Biochemist: The target is an HMA domain-containing protein from Actinomycetota: MTVVTETLQVSGIRCERCVERLAAALRDHDGLEGANANLMGVVTLSWDDERTDRGHLLDAMSRAGFHEVATAE

The starting antibody Fv, numbered sequentially along each chain, is: VH: QVQLQESGGGLVNLGGSMTLSCVASGFEFIVIDMSWVRQTPEKTLELVAAINPLLNELYYPDTLKGRVTISRDNAKKTLYLQMSSLNFEDTALYYCARPLDLGFELGYWGQGTTVTVSS VL: DIELTQSPPSLPVSLGDQVSISCRSSQSLRYSNGDNNLHWYLQKPGQSPKLVIYKGSNRFSGVPDRFSGSGSGTDFTLKISRVAAEDLGLYFCSQVSFKSGTFGSGTKLEIK

Predicted starting complex, target first:
């Protein structure tokens, strides 16, 4: 099991209903080991690189309206 | 500022049950992982339970599965730990904790509530 | 399960000493992205544990620069270059993730 952890900025997380949509987008995603988020739009993902990858996770979030954005750093 | 306050500890009989509470403030409770960690009289730290709200996933050590339950009430911003079939090894100081913002390492801890199991 | 072996169990010191605490993991804690999932805590008497070092070598906010963490994979070290009175207490190494959590057995840093 090869676990990768990445923190990224996403658009669209502004309220409790946004959190519910994000949770629904990520729930039951095969290979996703964990996720944290805040209302500033910062999301931390941890996944099994043998079962999923960054692209599939970003696609899942994008279908729910959450898109990766560039950080100022 | 992050504040975590545990309560519900006390004296409990061998084989009994009890529920601990942790009231949280100063952060977005609905999105942040929460954990219960206990410290035995020998000062050993043990993860007792964790909950990931985004994935709706629960964690328990194998040695505790079946007799502990972690849960949360978002309206009250309160984390719970229910324990049953208590034995002497459950005597400990129970902390509620959460990770650093966007990490998994436990950066914020409450002051703890003591559980003492007696015969 | 991941075991963390911490040594020594007790470290009697004089103020101003340089000390090192070791933590060895039964499995590599280095993830494929290069992060080390090993953290260090200090618990002062009567207090809850406080994070000192995270991900092997990063000082937590407010931690003096006399604290440093090093190591990778299975072997990790916490150093304190000039021990102060406020550094005394119990030190724990730890690995914690979404689905796992282990703490070392602790090292008591105390005055000789």
């Amino acid at each position: 099991m090869t676990v990768v952890t990445e923190t990224l900025q996403v658009s669209g997380i502004r309220c409790e209903r946004c959190v519910e949509r994000l949770a629904a987008a990520l729930r039951d995603h095969d290979g996703l080991e964990g996720a944290n988020a805040n209302l500033m739009g910062v999301v931390t993902l941890s996944w099994d690189d043998e079962r999923t990858d960054r692209g599939h996770l970003l696609d899942a979030m994008s279908r729910a309206g959450f898109h990766e954005v560039a950080t100022a750093e | 500022q992050v504040q975590l306050q545990e309560s519900g500890g006390g004296l409990v009989n061998l084989g009994g049950s009890m529920t601990l509470s942790c009231v949280a403030s100063g952060f977005e409770f609905i999105v942040i992982d929460m954990s219960w960690v206990r410290q035995t009289p020998e000062k050993t730290l043990e993860l007792v339970a964790a909950i990931n709200p985004l994935l709706n996933e629960l964690y328990y050590p194998d040695t505790l599965k079946g007799r502990v339950t972690i849960s949360r009430d978002n309206a009250k911003k309160t984390l719970y730990l229910q324990m049953s079939s208590l034995n002497f090894e459950d005597t400990a100081l129970y902390y509620c904790a959460r990770p650093l913002d966007l990490g998994f390492e436990l950066g914020y801890w409450g002051q703890g509530t003591t559980v003492t199991v007696s015969s | 399960d991941i075991e963390l072996t911490q040594s020594p169990p007790s470290l009697p010191v004089s103020l101003g000493d340089q000390v090192s605490i070791s933590c060895r993991s039964s499995q590599s804690l280095r993830y494929s992205n290069g992060d080390n999932n090993l953290h260090w805590y200090l618990q002062k008497p009567g207090q809850s544990p406080k994070l000192v070092i995270y991900k092997g070598s990063n000082r937590f906010s407010g931690v003096p620069d006399r604290f440093s963490g090093s190591g990778s994979g299975t072997d990790f070290t916490l150093k304190i270059s000039r021990v102060a009175a406020e550094d005394l207490g119990l030190y724990f190494c730890s690995q914690v993730s979404f689905k796992s959590g282990t703490f070392g057995s602790g090292t008591k840093l105390e005055i000789k």

Structural biologist: All structures and outcomes here come from computation, not from measurement.

Biochemist: The first step is heavy N52G, in CDR-H2. What does the asparagine touch?

Structural biologist: That is unclear, since the starting design has no reliable pose. The variant ranks lower. It has no reliable pose either, so contacts offer no explanation.

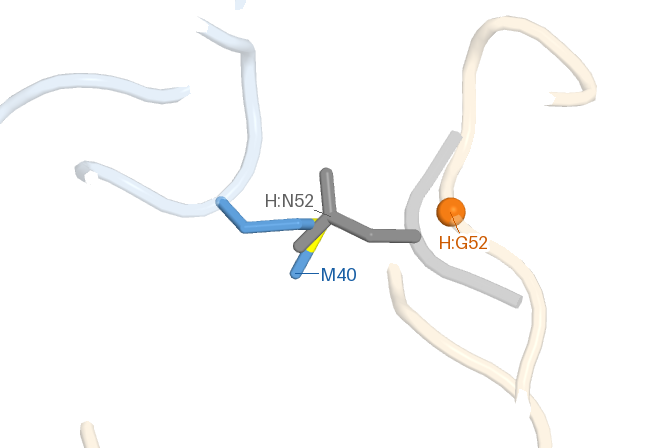
Heavy N52G near target M40, with the old binder laid onto the new pose, the old side chain gray, the new residue orange and the target blue. Throughout, dashed lines are the polar contacts of just the one model drawn; the text goes by what most predictions agree on, which may be fewer bonds.

Biochemist: What about light N33G, in CDR-L1?

Structural biologist: This asparagine also has no assignable partners. The ranking hardly moves and the pose stays uncertain, so the start remains the reference.

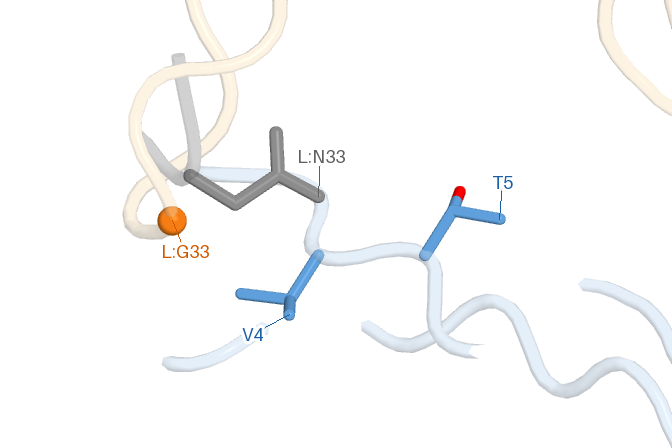
Light N33G with target V4 and T5.

Biochemist: And heavy V31I, in CDR-H1?

Structural biologist: The valine's contacts are unknown, and isoleucine ranks about the same. A longer branched side chain leaves the pose unresolved.

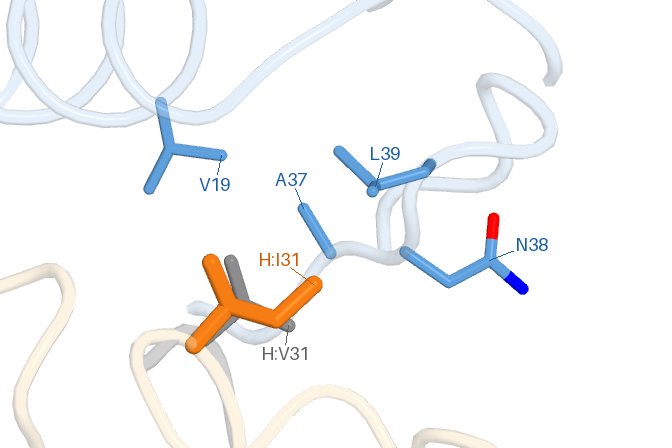
Heavy V31I with target V19, A37, N38 and L39.

Biochemist: What does heavy V31A do?

Structural biologist: Replacing that same unplaced valine gives a design that is predicted to bind far better and becomes the reference. A credible pose appears, with alanine resting against target A37 and their backbones hydrogen bonded. Valine and isoleucine branch right beside the backbone, which may hinder that close approach to the target strand.

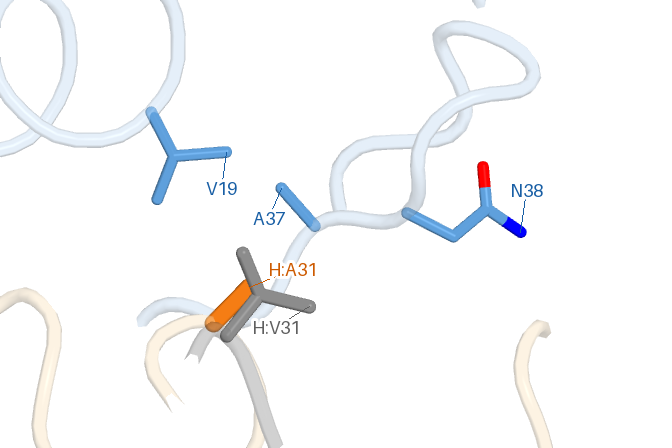
Heavy V31A with target V19, A37 and N38.

Biochemist: Next is light S97F, in CDR-L3.

Structural biologist: The serine only grazes target V3 and S46. The ranking is essentially unchanged, so serine stays. Phenylalanine leans on target V3, light N33 gains a hydrogen bond to the backbone of target T5, and light K99 forms a salt bridge with target E33, all without evident benefit.

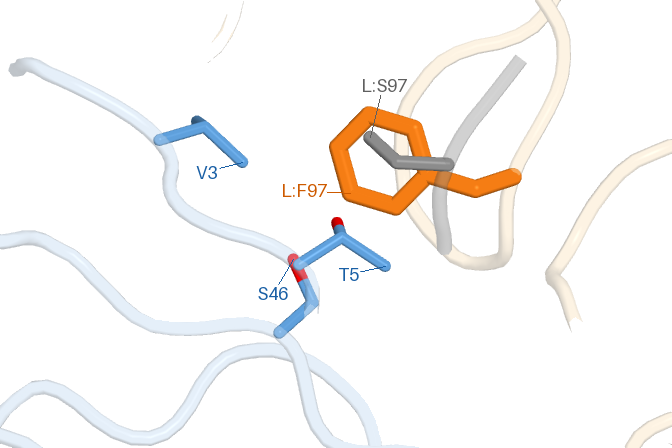
Light S97F with target V3, T5 and S46.

Biochemist: How does heavy L54D fare, in CDR-H2?

Structural biologist: The leucine lies against target A23, A35 and N36, with a backbone hydrogen bond to target R27. Aspartate ranks far lower, and the pose becomes unreliable. Burying a charge in this largely nonpolar patch between helix and strand is probably costly.

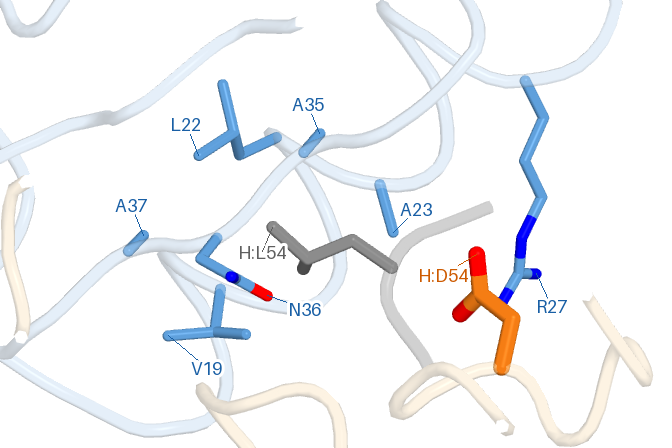
Heavy L54D laid onto the earlier pose, with target V19, A23, R27, A35 and N36.

Biochemist: And heavy D33Y, in CDR-H1?

Structural biologist: The aspartate hydrogen bonds to target N36 through both backbone and side chain. The variant is predicted to bind much worse. Only the backbone bond survives, heavy N52 loses its bonds to target A35 and N36, and heavy P53 loses its bond to target R27. Heavy L102 gains contacts with target N36 and A37, but the bulky ring seems to disrupt a more valuable polar network.

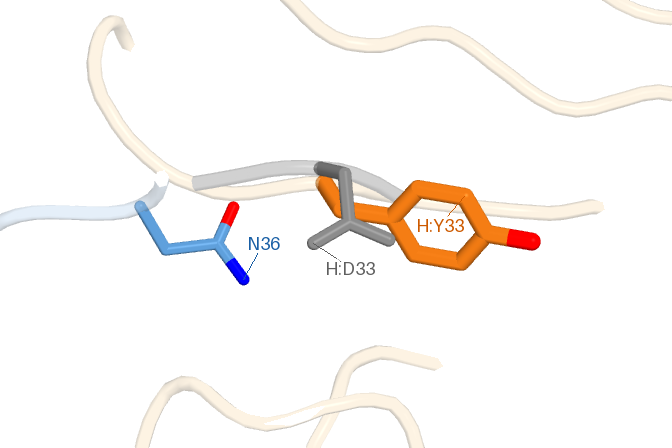
Heavy D33Y with target N36.

Biochemist: What happens with heavy D101L, in CDR-H3?

Structural biologist: This aspartate makes a backbone hydrogen bond to target T44. With leucine, the design ranks far lower and has no dependable pose. Leucine could make the same backbone bond, so perhaps the aspartate helps shape the loop or suits the polar surroundings.

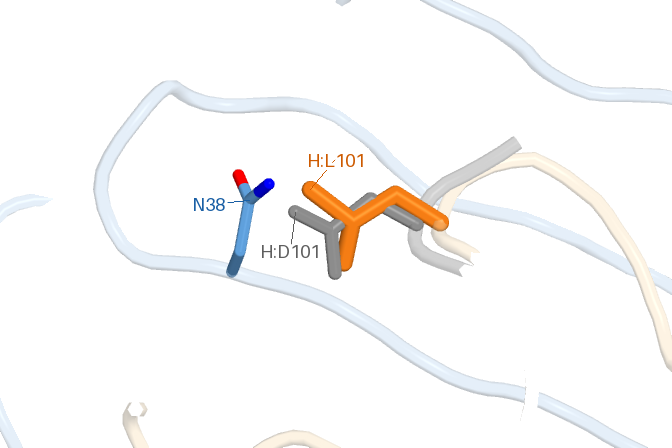
Heavy D101L laid onto the earlier pose, with target N38.

Biochemist: Heavy E57K reverses a charge in CDR-H2. What follows?

Structural biologist: The glutamate just brushes target E33. Lysine is predicted to bind better and joins the reference. It forms a salt bridge with target E33 and a hydrogen bond to the backbone of target L32, so attraction likely replaces repulsion. Meanwhile, heavy L102 shifts from target T7 toward N36 and A37, heavy I32 leaves target N36, and heavy D101 loses its bond to target T44.

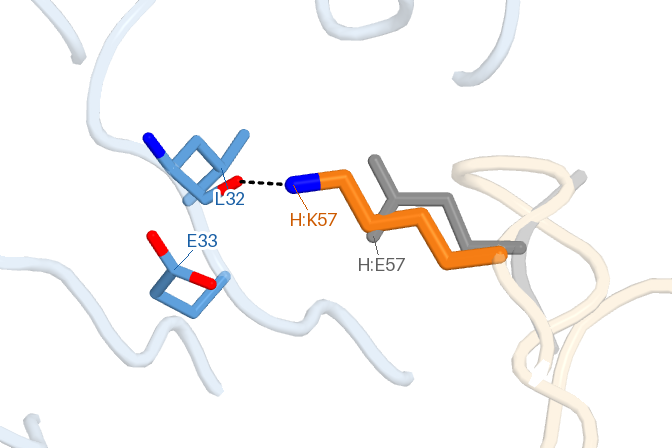
Heavy E57K with target L32 and E33.

Biochemist: What about heavy A31Y?

Structural biologist: The alanine has its packing and backbone bond with target A37. Tyrosine ranks lower. It keeps both and also reaches target V19 and L39, but heavy I30 loses its contact with target V19. The ring may crowd its neighbor. Taken with valine and isoleucine, this suggests a preference for a small, unbranched residue.

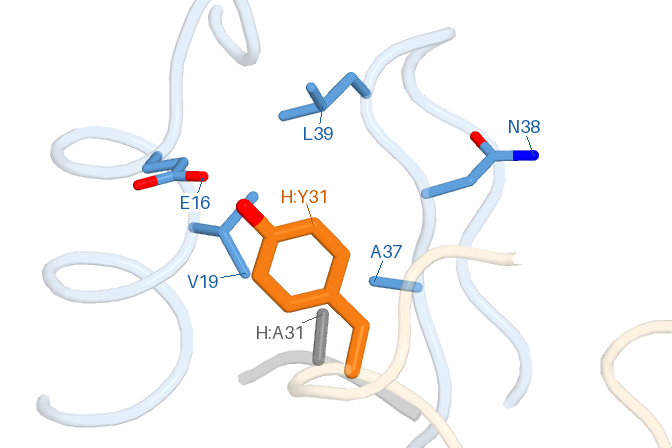
Heavy A31Y with target E16, V19, A37, N38 and L39.

Biochemist: And heavy K57N?

Structural biologist: The lysine holds target E33 and the backbone of target L32. Predicted binding is far worse with asparagine, which scarcely reaches either, and the shifts that accompanied lysine reverse. Since both glutamate and asparagine trail lysine, a long, positive side chain seems to matter beyond simply removing repulsion.

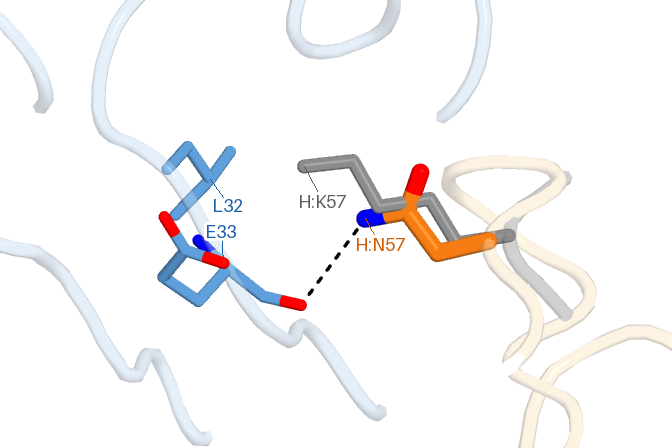
Heavy K57N with target L32 and E33.

Biochemist: The next substitution is heavy L102D, in CDR-H3.

Structural biologist: The leucine contacts target N36, A37, N38 and V42, with backbone hydrogen bonds to target N36 and T44. Aspartate ranks higher and is carried forward. It sits against target T7 instead, bonding to it through the backbone. Heavy D101 now hydrogen bonds to target N38 and T44, and heavy I32 returns to target N36. The gain may come from the loop settling into a better arrangement.

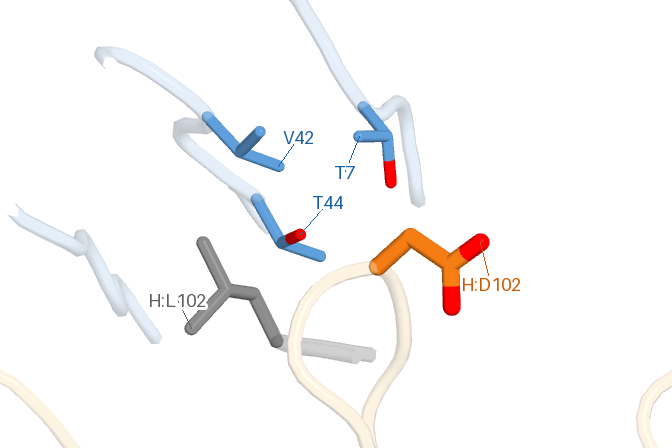
Heavy L102D with target T7, V42 and T44, the old binder laid onto the new pose.

Biochemist: What does heavy L54V do?

Structural biologist: In the current reference, the leucine touches target A23, A35 and N36. Valine ranks about level and is not adopted. It keeps target A23 and A35 but lets go of N36. Heavy K57 loses its salt bridge, while light Y31 picks up target V4, so losses and gains may cancel.

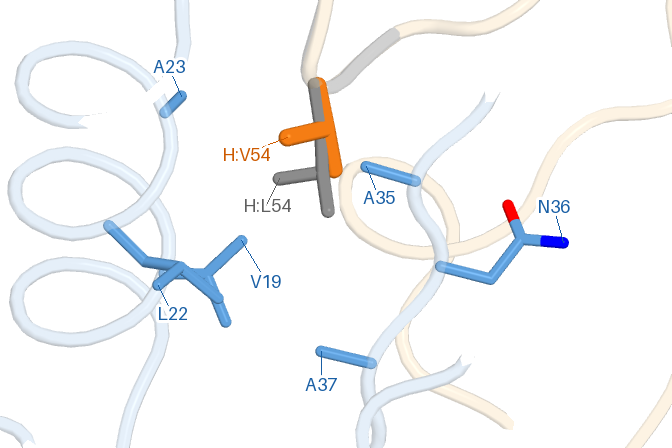
Heavy L54V with target V19, A23, A35 and N36.

Biochemist: And heavy L54I?

Structural biologist: Against the same leucine, with the same contacts, isoleucine is predicted to bind better and enters the reference. It retains those partners, adds target V19 and makes a backbone hydrogen bond to target R27. The patch apparently wants a hydrophobic residue, and isoleucine's shape seems to fill it better than leucine or valine.

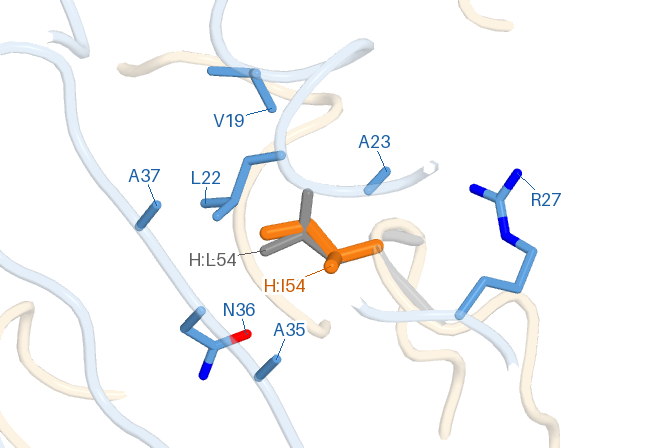
Heavy L54I with target V19, A23, R27, A35 and N36.

Biochemist: How about heavy G103A, in CDR-H3?

Structural biologist: The glycine skims target T7, N36 and T44. There is no real change in rank, so glycine stays. Alanine only skims target T7 and T44, and its methyl group appears to find little to grip.

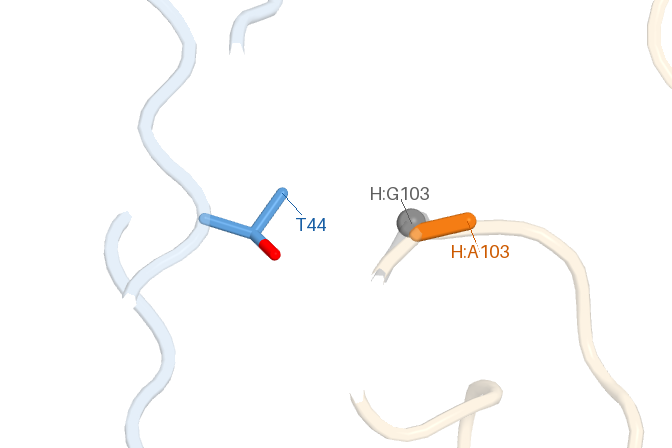
Heavy G103A with target T44.

Biochemist: What comes of heavy P53E, in CDR-H2?

Structural biologist: The proline's backbone hydrogen bonds to target R27. Glutamate is predicted to bind worse. That bond persists, but heavy I54 loses target V19, even as light R30, S32 and N33 gain contacts with target M1, D49 and V4, respectively. Proline's rigidity may help position the neighboring isoleucine.

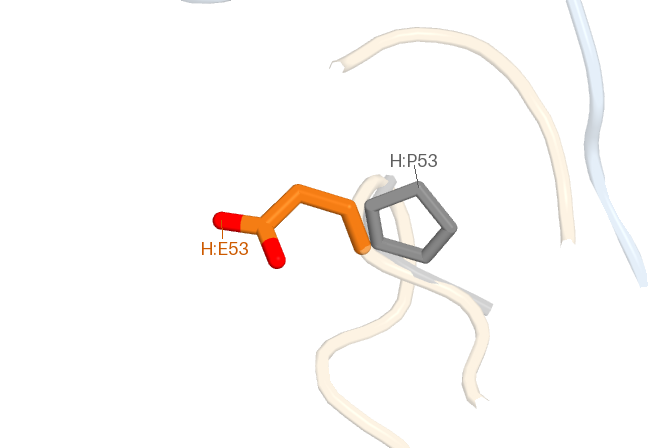
Heavy P53E, with no target residue close enough to be drawn.

Biochemist: And light S32H, in CDR-L1?

Structural biologist: The serine makes only glancing contact with target V4 and D49. The two designs rank about equally, and the reference stands. Histidine settles against target V4, but this peripheral contact seems to add little.

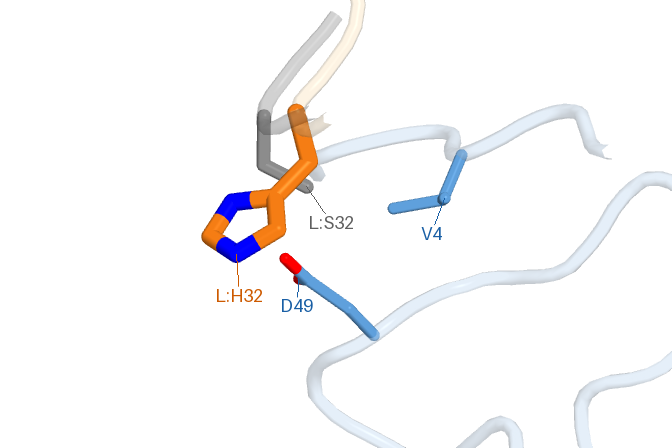
Light S32H with target V4 and D49.

Biochemist: What about heavy L55A, in CDR-H2?

Structural biologist: The leucine nestles among target L26, L32, E33, G34 and A35. Alanine ranks far lower, with no trustworthy pose. A methyl group probably cannot fill the space, which suggests this leucine is a hydrophobic anchor.

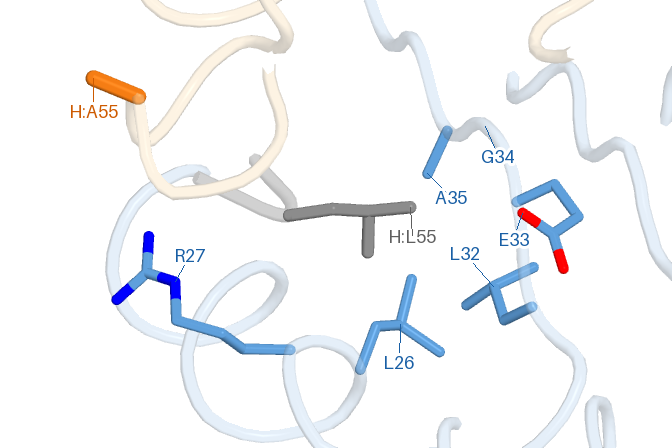
Heavy L55A laid onto the earlier pose, with target L26, R27, L32, E33, G34 and A35.

Biochemist: Which design is best overall?

Structural biologist: The one carrying heavy V31A/L54I/E57K/L102D. It has a confidently modelled interface and is predicted to bind far better than the start. Its sequence is: VH: QVQLQESGGGLVNLGGSMTLSCVASGFEFIAIDMSWVRQTPEKTLELVAAINPILNKLYYPDTLKGRVTISRDNAKKTLYLQMSSLNFEDTALYYCARPLDDGFELGYWGQGTTVTVSS VL: DIELTQSPPSLPVSLGDQVSISCRSSQSLRYSNGDNNLHWYLQKPGQSPKLVIYKGSNRFSGVPDRFSGSGSGTDFTLKISRVAAEDLGLYFCSQVSFKSGTFGSGTKLEIK

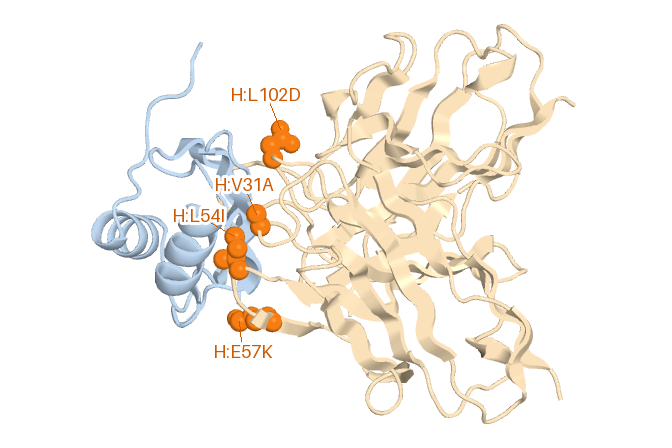
The final complex, with the target pale blue, the binder pale orange and the side chains that differ from the start as orange spheres.

Biochemist: So what does this target want from a binder?

Structural biologist: The predictions favor an interface led by the heavy chain, along the target strand from E33 to N38 and the adjacent helix. They favor a small residue at heavy 31 against target A37, and hydrophobic bulk from heavy I54 and L55 between helix and strand, with heavy P53 likely holding the loop. Heavy D33 and N52 supply hydrogen bonds around target N36, while heavy K57 supplies a positive charge for target E33. In CDR-H3, aspartates are favored at heavy 101 and 102, near target N38, T44 and T7.

Heavy F104 and light Y31 also contact the target's strands, though no step tests them, and the light-chain substitutions tried make little difference. The predictions argue against branching or bulk at heavy 31, a large ring at heavy 33, a negative charge at heavy 53, 54 or 57, a shortened side chain at heavy 55 or 57, and leucine at heavy 101. Extra contacts alone are a poor guide, especially when they displace a neighbor's.